# Editing a nanobody against a Spirosoma response regulator receiver protein

The target is a response regulator receiver protein from Spirosoma.

Target sequence: METTRSLSIFILDDNPFCGTITEQHIRNLDYTDVDLFTDEETCLNQLGRRPDIIFLDYPSKSPDGLDIIRKIGRINPDIYIVVFTDQENREATVHSRKYGAFDYVVRGHDDLNKIHTVLKKIEEVMTLLELRPPGSTTLHRS

Starting nanobody, numbered sequentially rather than by an antibody scheme: DVQLQESGGGLVQAGGSLRLSCAASGSTLPFYTMGWWRQAPGKEREFVARIRSDGSTNLADSVKGRFTISIDSAENTLALQMNRLKPEDTAVYYCFAVDLNPYWGQGTQVTVSS

Predicted structure:
Amino acid sequence: METTRSLSIFILDDNPFCGTITEQHIRNLDYTDVDLFTDEETCLNQLGRRPDIIFLDYPSKSPDGLDIIRKIGRINPDIYIVVFTDQENREATVHSRKYGAFDYVVRGHDDLNKIHTVLKKIEEVMTLLELRPPGSTTLHRS
Amino acid sequence: DVQLQESGGGLVQAGGSLRLSCAASGSTLPFYTMGWWRQAPGKEREFVARIRSDGSTNLADSVKGRFTISIDSAENTLALQMNRLKPEDTAVYYCFAVDLNPYWGQGTQVTVSS
């Protein structure tokens, strides 16, 4: 029996075309609790719904690019934040990690596979930490 | 390659204290989270405590008020201070860390005698 994926996923993306594509990809991976936000304040006001994951592709008001990550973490530090970026940048990854980001996805042709990979990594970490409800016994780790 | 080295386990009387340490090496990124699991003989692994990269923590209900978790991020050294130990705290304690991937230590035995 295939287990329904129970994670709650937010997408915050100021480009609704890109955000809709991301949402469709995540839904095609059998996640059903997915919400797209195109506005920062609206997304932050909904964090009381306790999403497990936020995919973030949104302009930062601060020069370090971390203001939204800090805001999310102050509200709920358990949220896994995945940042979309245009280029590989180890220093930015190191810097954002200190403020709670889990991983980056470098935008490119293979975005769909990258999204799948980071979701699998997050599920593995959640399983190890027992943060996900029991009952996900049909997923194979390969 | 990330390697985790636990230390500080041992035998202690009930009511006593121990401090576990976990030294991490080989990571090219700050860890997303670090923490401790434990496994008693014949039981499944049990989450004990974790600390996130922003300094926030979670502790299992069974150890709240008795255990404290901390990290020296400059040295990538994780600590678990265990006070008012009970025989039911007897277990192998495993350090874990996550950068992009999860890692485990080899474990250190904690034995609490009554």
């Amino acid at each position: 029996m295939e287990t329904t994926r129970s994670l709650s996923i937010f997408i915050l993306d100021d480009n609704p075309f890109c955000g809709t594509i991301t949402e469709q990809h995540i839904r095609n991976l059998d996640y059903t609790d997915v919400d797209l936000f195109t506005d920062e304040e609206t997304c932050l006001n909904q964090l009381g719904r306790r999403p497990d994951i936020i995919f973030l592709d949104y302009p930062s008001k601060s020069p370090d690019g971390l203001d939204i990550i800090r805001k999310i973490g102050r509200i709920n530090p358990d949220i896994y934040i995945v940042v979309f970026t245009d280029q590989e940048n180890r220093e930015a990854t190191v810097h954002s990690r200190k403020y709670g980001a889990f991983d980056y996805v470098v935008r490119g042709h293979d975005d769909l596979n990258k999204i799948h990979t980071v979701l699998k990594k997050i599920e593995e970490v959640m399983t190890l930490l027992e943060l996900r409800p029991p009952g996900s016994t049909t997923l194979h780790r390969s | 390659d990330v390697q985790l080295q636990e230390s500080g386990g041992g035998l202690v009387q009930a009511g006593g204290s121990l401090r576990l340490s976990c030294a991490a090496s080989g990571s090219t990124l700050p860890f997303y989270t670090m923490g401790w699991w434990r496994q008693a003989p014949g039981k499944e692994r049990e989450f004990v405590a974790r600390i996130r990269s922003d300094g926030s923590t979670n502790l299992a209900d069974s150890v709240k008020g008795r255990f404290t978790i901390s990290i020296d991020s400059a040295e990538n050294t994780l600590a678990l201070q265990m006070n008012r130990l009970k025989p039911e705290d007897t277990a192998v304690y495993y350090c874990f860390a996550v950068d992009l991937n999860p890692y485990w230590g080899q474990g250190t035995q904690v034995t609490v005698s009554s």

Every structure and binding effect here is a model's prediction, and none is an experimental finding.

## L29→Y and Y32→T

In the binder's CDR1, L29 rests on target T93, and Y32 lies against target Y80, R97, A101 and F102. Does this pair of edits improve predicted binding, or is it a liability?

Prediction: It's a serious liability. The variant finds no reliable pose. Threonine may be too small to replace the ring, though L29→Y could share the blame.

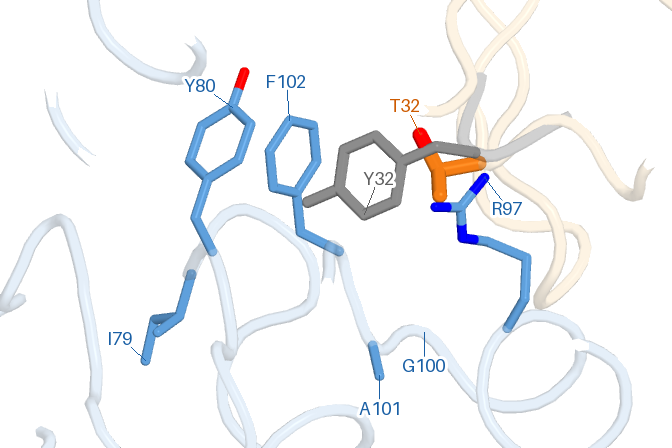
Y32→T laid onto the earlier pose near target Y80, R97 and F102, with the old side chain gray, the new orange and target residues blue. The close-ups each come from a single predicted structure, whose polar contacts are dashed; some don't hold up in repeat predictions, and the text doesn't count them.

## Y32→W and S53→P

Binder Y32 shares target R97 with CDR2's S53, which hydrogen-bonds to that arginine's backbone. With tryptophan and proline here, what would you anticipate?

Prediction: A steep decline, with no convincing placement. Tryptophan may crowd the site, and proline cannot donate a hydrogen bond.

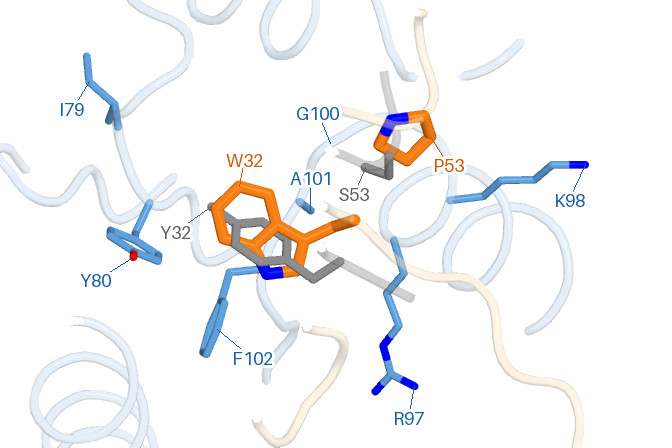
Y32→W and S53→P near target Y80, R97 and F102.

## R50→N and S56→V

In CDR2, R50 forms a salt bridge with target D78 and leans on target L129, while S56 touches target P77. Do these edits cost any predicted binding?

Prediction: Yes, binding weakens. The pose becomes uncertain, plausibly because neutral asparagine cannot keep the salt bridge.

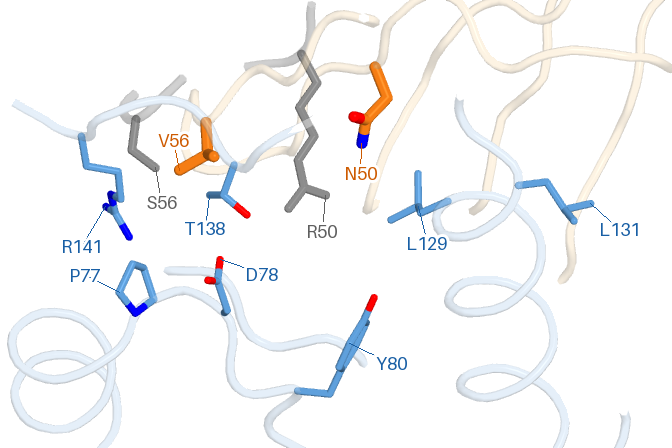
R50→N and S56→V near target P77, D78 and L129.

## S56→I and V98→I

Binder S56 meets target P77, and CDR3's V98 meets target V125. Would ordering isoleucine at both give us a better binder?

Prediction: No, a worse one. No dependable pose emerges. Either site may lack room for a larger side chain.

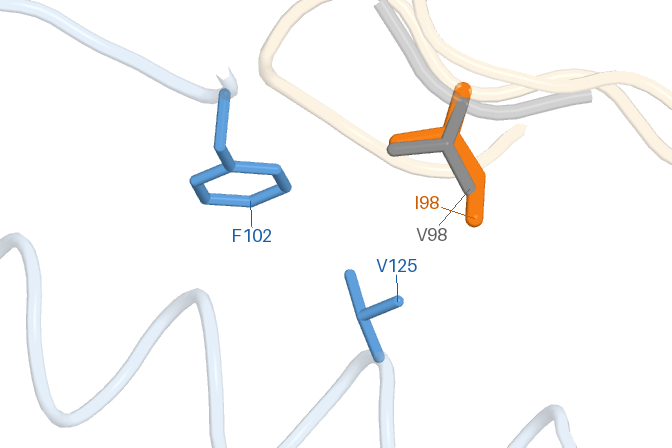
V98→I near target F102 and V125.

## R52→H and N58→F

In CDR2, R52 touches target P77 and pairs with the charge of target D78, which binder N58 only grazes. Are two new rings an improvement or a liability?

Prediction: A major liability. The binder has no settled placement. Histidine, shorter and mostly neutral, probably cannot reproduce arginine's salt bridge.

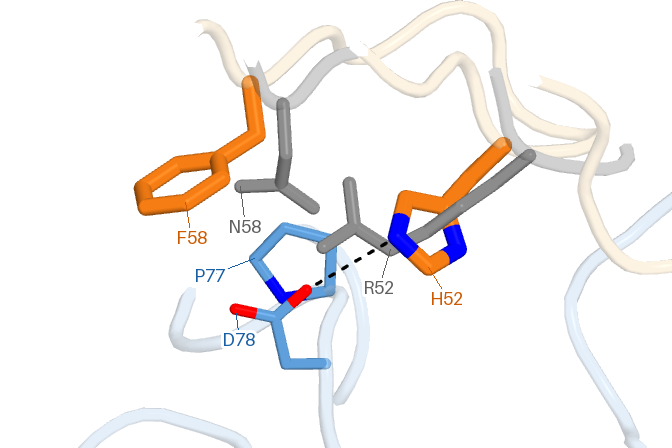
R52→H and N58→F near target P77 and D78.

## F96→S and D99→T

In CDR3, F96 covers target L129, and the backbone of D99 hydrogen-bonds to target R97. What would you expect from two small polar replacements?

Prediction: A large decline, without a trustworthy pose. Serine may leave the target's leucine exposed, but the two effects cannot be separated.

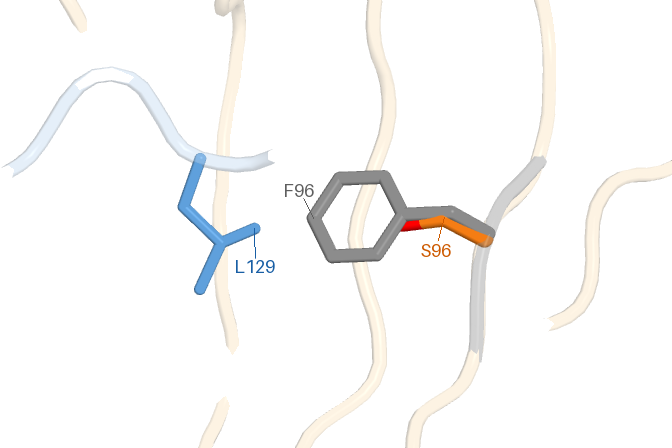
F96→S laid onto the earlier pose, beside target L129.

## Y32→F, T33→A, F96→L and L100→G

Binder Y32 occupies the patch around target Y80 and F102. Binder T33 skims target L129, binder F96 presses on it, and CDR3's L100 lies against target D103. Does trimming all four cost us anything?

Prediction: No, it gains a great deal of binding, and the variant replaces the starting design as the incumbent.

Binder F32 keeps the ring's partners and joins A33 on target L129. Binder L96 meets target L128, while the new glycine brushes target F102, K121 and V125. Binder R50 adds a salt bridge to target E130, and binder R52 trades its bridge with target D78 for a bond to that residue's backbone. Smaller side chains may let the surfaces fit more closely, though no single edit can take the credit.

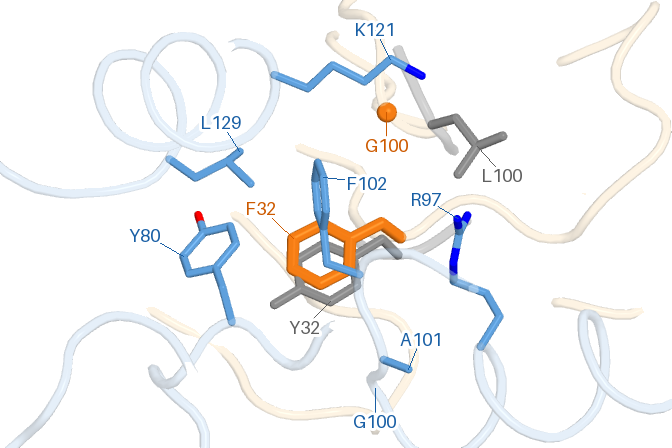
Y32→F and L100→G near target Y80, F102, K121 and L129.

## R52→M and D99→P

Binder R52 now hydrogen-bonds to the backbone of target P77, D78, I79 and G100, while binder D99 is only lightly against target R97. Would ordering this variant get us a better binder?

Prediction: No, a much worse one. The pose moves, putting the methionine on target L131 and the proline just beside target A101, and CDR1 loses contacts. Methionine cannot donate arginine's hydrogen bonds, which may release an anchor.

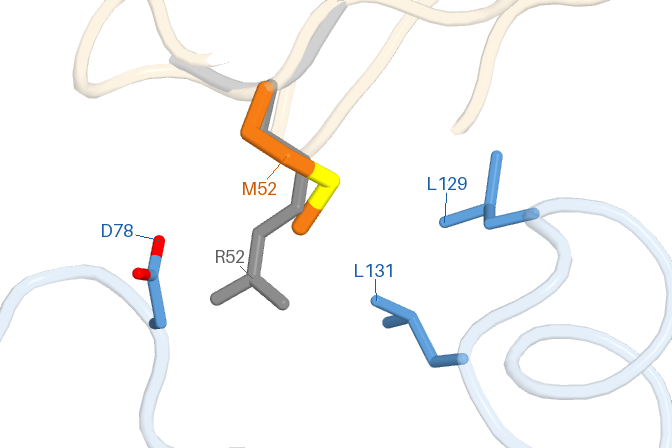
R52→M near target D78, L129 and L131, with the old binder laid onto the new pose.

## F32→L and S53→T

Binder F32 spans the patch from target Y80 to L129, and binder S53 bonds to the backbone of target R97. Do these edits help, or are they a liability?

Prediction: A severe liability. The binder shifts, leucine keeps only target F102, and threonine finds no lasting partner. This patch seems to need a flat ring's breadth.

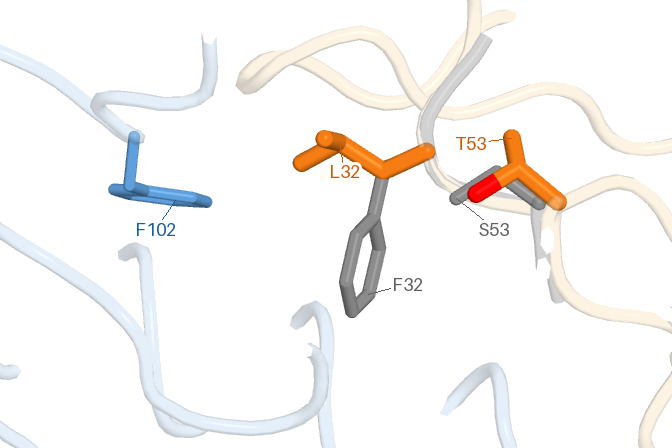
F32→L and S53→T with target F102, the old binder laid onto the new pose.

## R52→Y and D54→I

Binder R52 grips the target backbone around D78, while CDR2's D54 skims target P77, K98, Y99 and G100. What do you anticipate from tyrosine and isoleucine?

Prediction: A decline. Isoleucine settles against target G73, P77 and Y99, but tyrosine hardly reaches target P77 and D78. The added packing apparently fails to repay the lost hydrogen bonds.

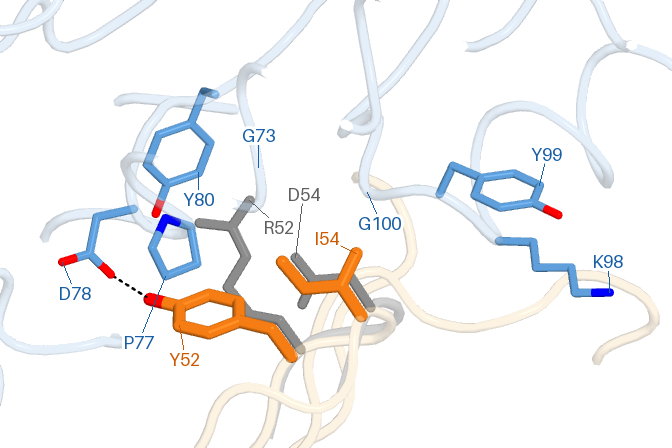
R52→Y and D54→I near target G73, P77, D78 and Y99.

## L96→I and G100→D

Binder L96 rests on target L128, and binder G100 sits loosely by target F102, K121 and V125. Is there a cost to reshaping the first and charging the second?

Prediction: No, binding improves, and this becomes the incumbent. Isoleucine keeps target L128. Aspartate contacts target F102 and forms a salt bridge with target K121, which may outweigh repulsion from nearby target D103.

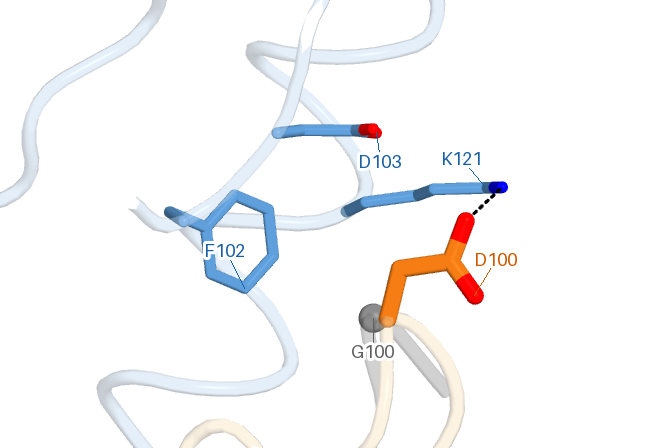
G100→D near target F102, D103 and K121.

## R50→N and D54→H

Binder R50 bridges target D78 and E130 and holds target L129, while binder D54 lies on target Y99 and G100. Would this order bring us a better binder?

Prediction: No, a far worse one. Asparagine retains target L129 but neither salt bridge, histidine moves to target P77, and CDR1 loses hydrogen bonds. The missing positive charge is a likely contributor.

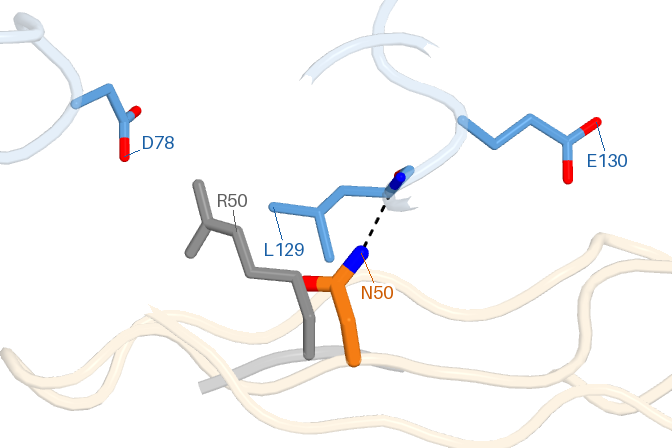
R50→N near target D78, L129 and E130.

## T28→S and F32→N

In CDR1, the backbone of T28 bonds to target R90, and F32 covers the patch around target F102. Is this pair an asset or a liability?

Prediction: A heavy liability, leaving no credible pose. Small, polar asparagine probably suits that largely nonpolar patch poorly.

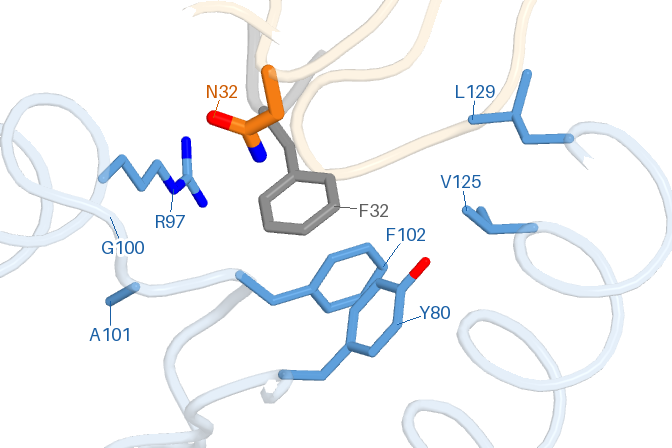
F32→N near target Y80, R97, F102 and L129.

## R50→M and D99→K

Binder R50 pairs with target D78 and E130, and binder D99 bonds through its backbone to target R97. What would you expect from methionine and lysine?

Prediction: A sharp decline. The binder's placement is unresolved. Methionine cannot pair with the acids, and a positive charge in CDR3 appears to be no substitute.

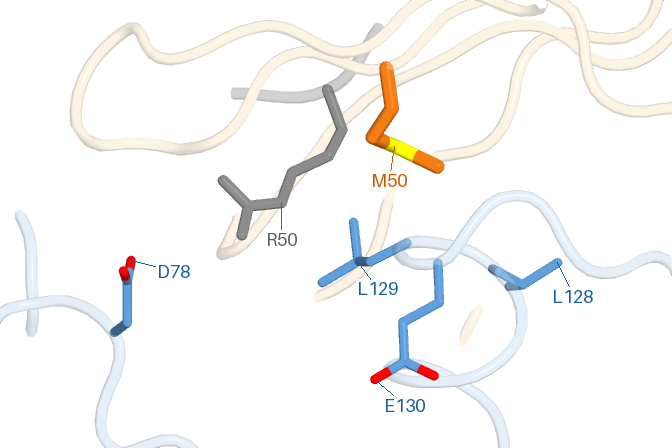
R50→M near target D78, L129 and E130.

## D54→S and L59→I

In CDR2, D54 touches target Y99 and G100, and L59 just reaches target L131. Do these edits sacrifice any modelled binding?

Prediction: No, they gain binding, giving a new incumbent. Serine hydrogen-bonds to the backbone of target P77, and binder T28 and S56 gain bonds to target R90 and D78, respectively. Isoleucine remains peripheral, so serine is the likelier contributor, although neither is tested alone.

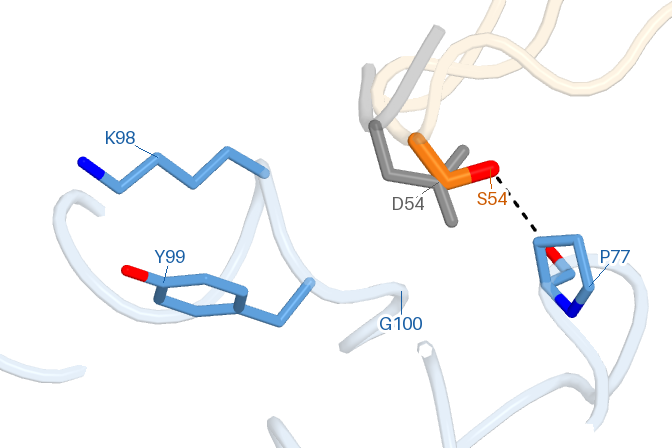
D54→S near target P77, Y99 and G100.

## T28→D, R50→H, R52→M and D100→E

Binder T28 bonds to target R90, both arginines engage target D78, and binder D100 pairs with target K121. Would ordering all four edits improve on the incumbent?

Prediction: No, the binder is much worse, with no clear pose. Losing both arginines could be explanation enough, so we learn little about the other edits.

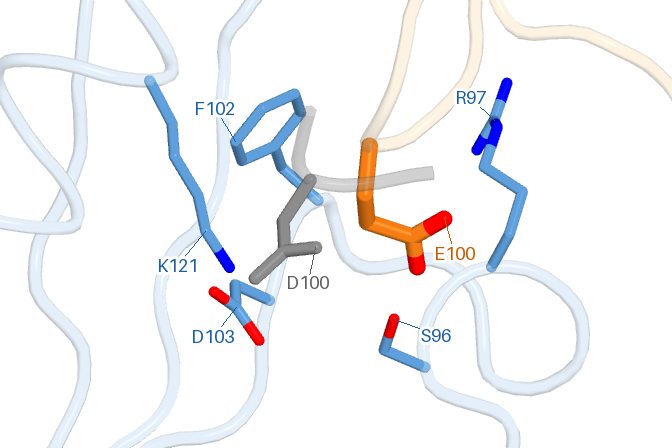
D100→E near target F102, D103 and K121.

## P30→V and R50→K

CDR1's P30 nestles against target V94 and R97, its backbone bonding to the latter. Binder R50 bridges target D78 and E130. Do valine and lysine help or hurt?

Prediction: They hurt binding greatly. Valine keeps the packing and adds target K98 but loses the hydrogen bond. Lysine keeps target L129 and E130 but drops target D78. Reaching both acids may require arginine's broad, forked tip.

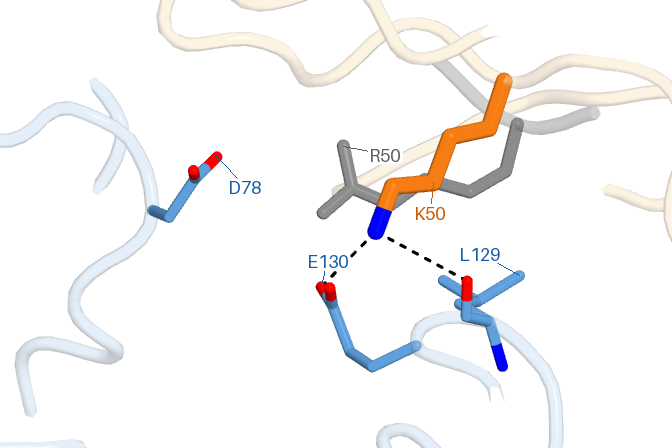
R50→K near target D78, L129 and E130.

## What does this target want from a binder?

The best design carries Y32→F, T33→A, D54→S, L59→I, F96→I and L100→D. It is predicted to bind far better than the start, with a confidently modelled interface.

Final sequence: DVQLQESGGGLVQAGGSLRLSCAASGSTLPFFAMGWWRQAPGKEREFVARIRSSGSTNIADSVKGRFTISIDSAENTLALQMNRLKPEDTAVYYCIAVDDNPYWGQGTQVTVSS

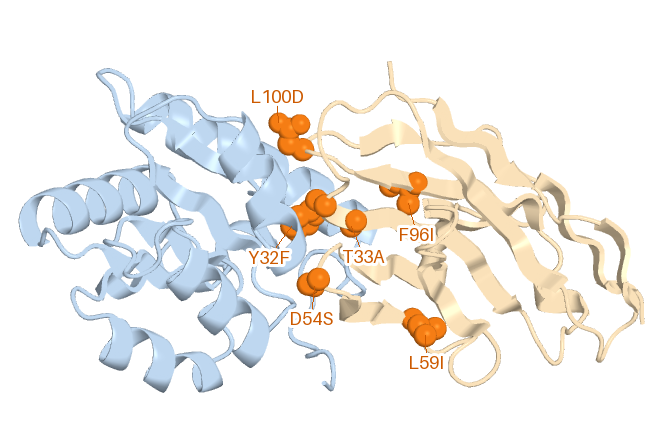
The final complex, target pale blue and binder pale orange, with side chains that differ from the start as orange spheres.

The predictions favor a compact nonpolar center. Binder F32 covers target Y80, R97, A101, F102 and L129, while binder A33, I96 and V98, helped by framework W37, F47 and W104, meet the target helix bearing V125, L128 and L129.

Around that center, they favor well-placed polar groups: binder R50 between target D78 and E130, binder R52 and a small S54 bonding to the target backbone, and binder D100 facing target K121.

They disfavor replacing either arginine, or putting anything tried besides phenylalanine or tyrosine at binder position 32. Variants that enlarge binder S56 or replace binder S53 or D99 also fare worse. Because every variant combines edits, these preferences for individual positions remain inferences.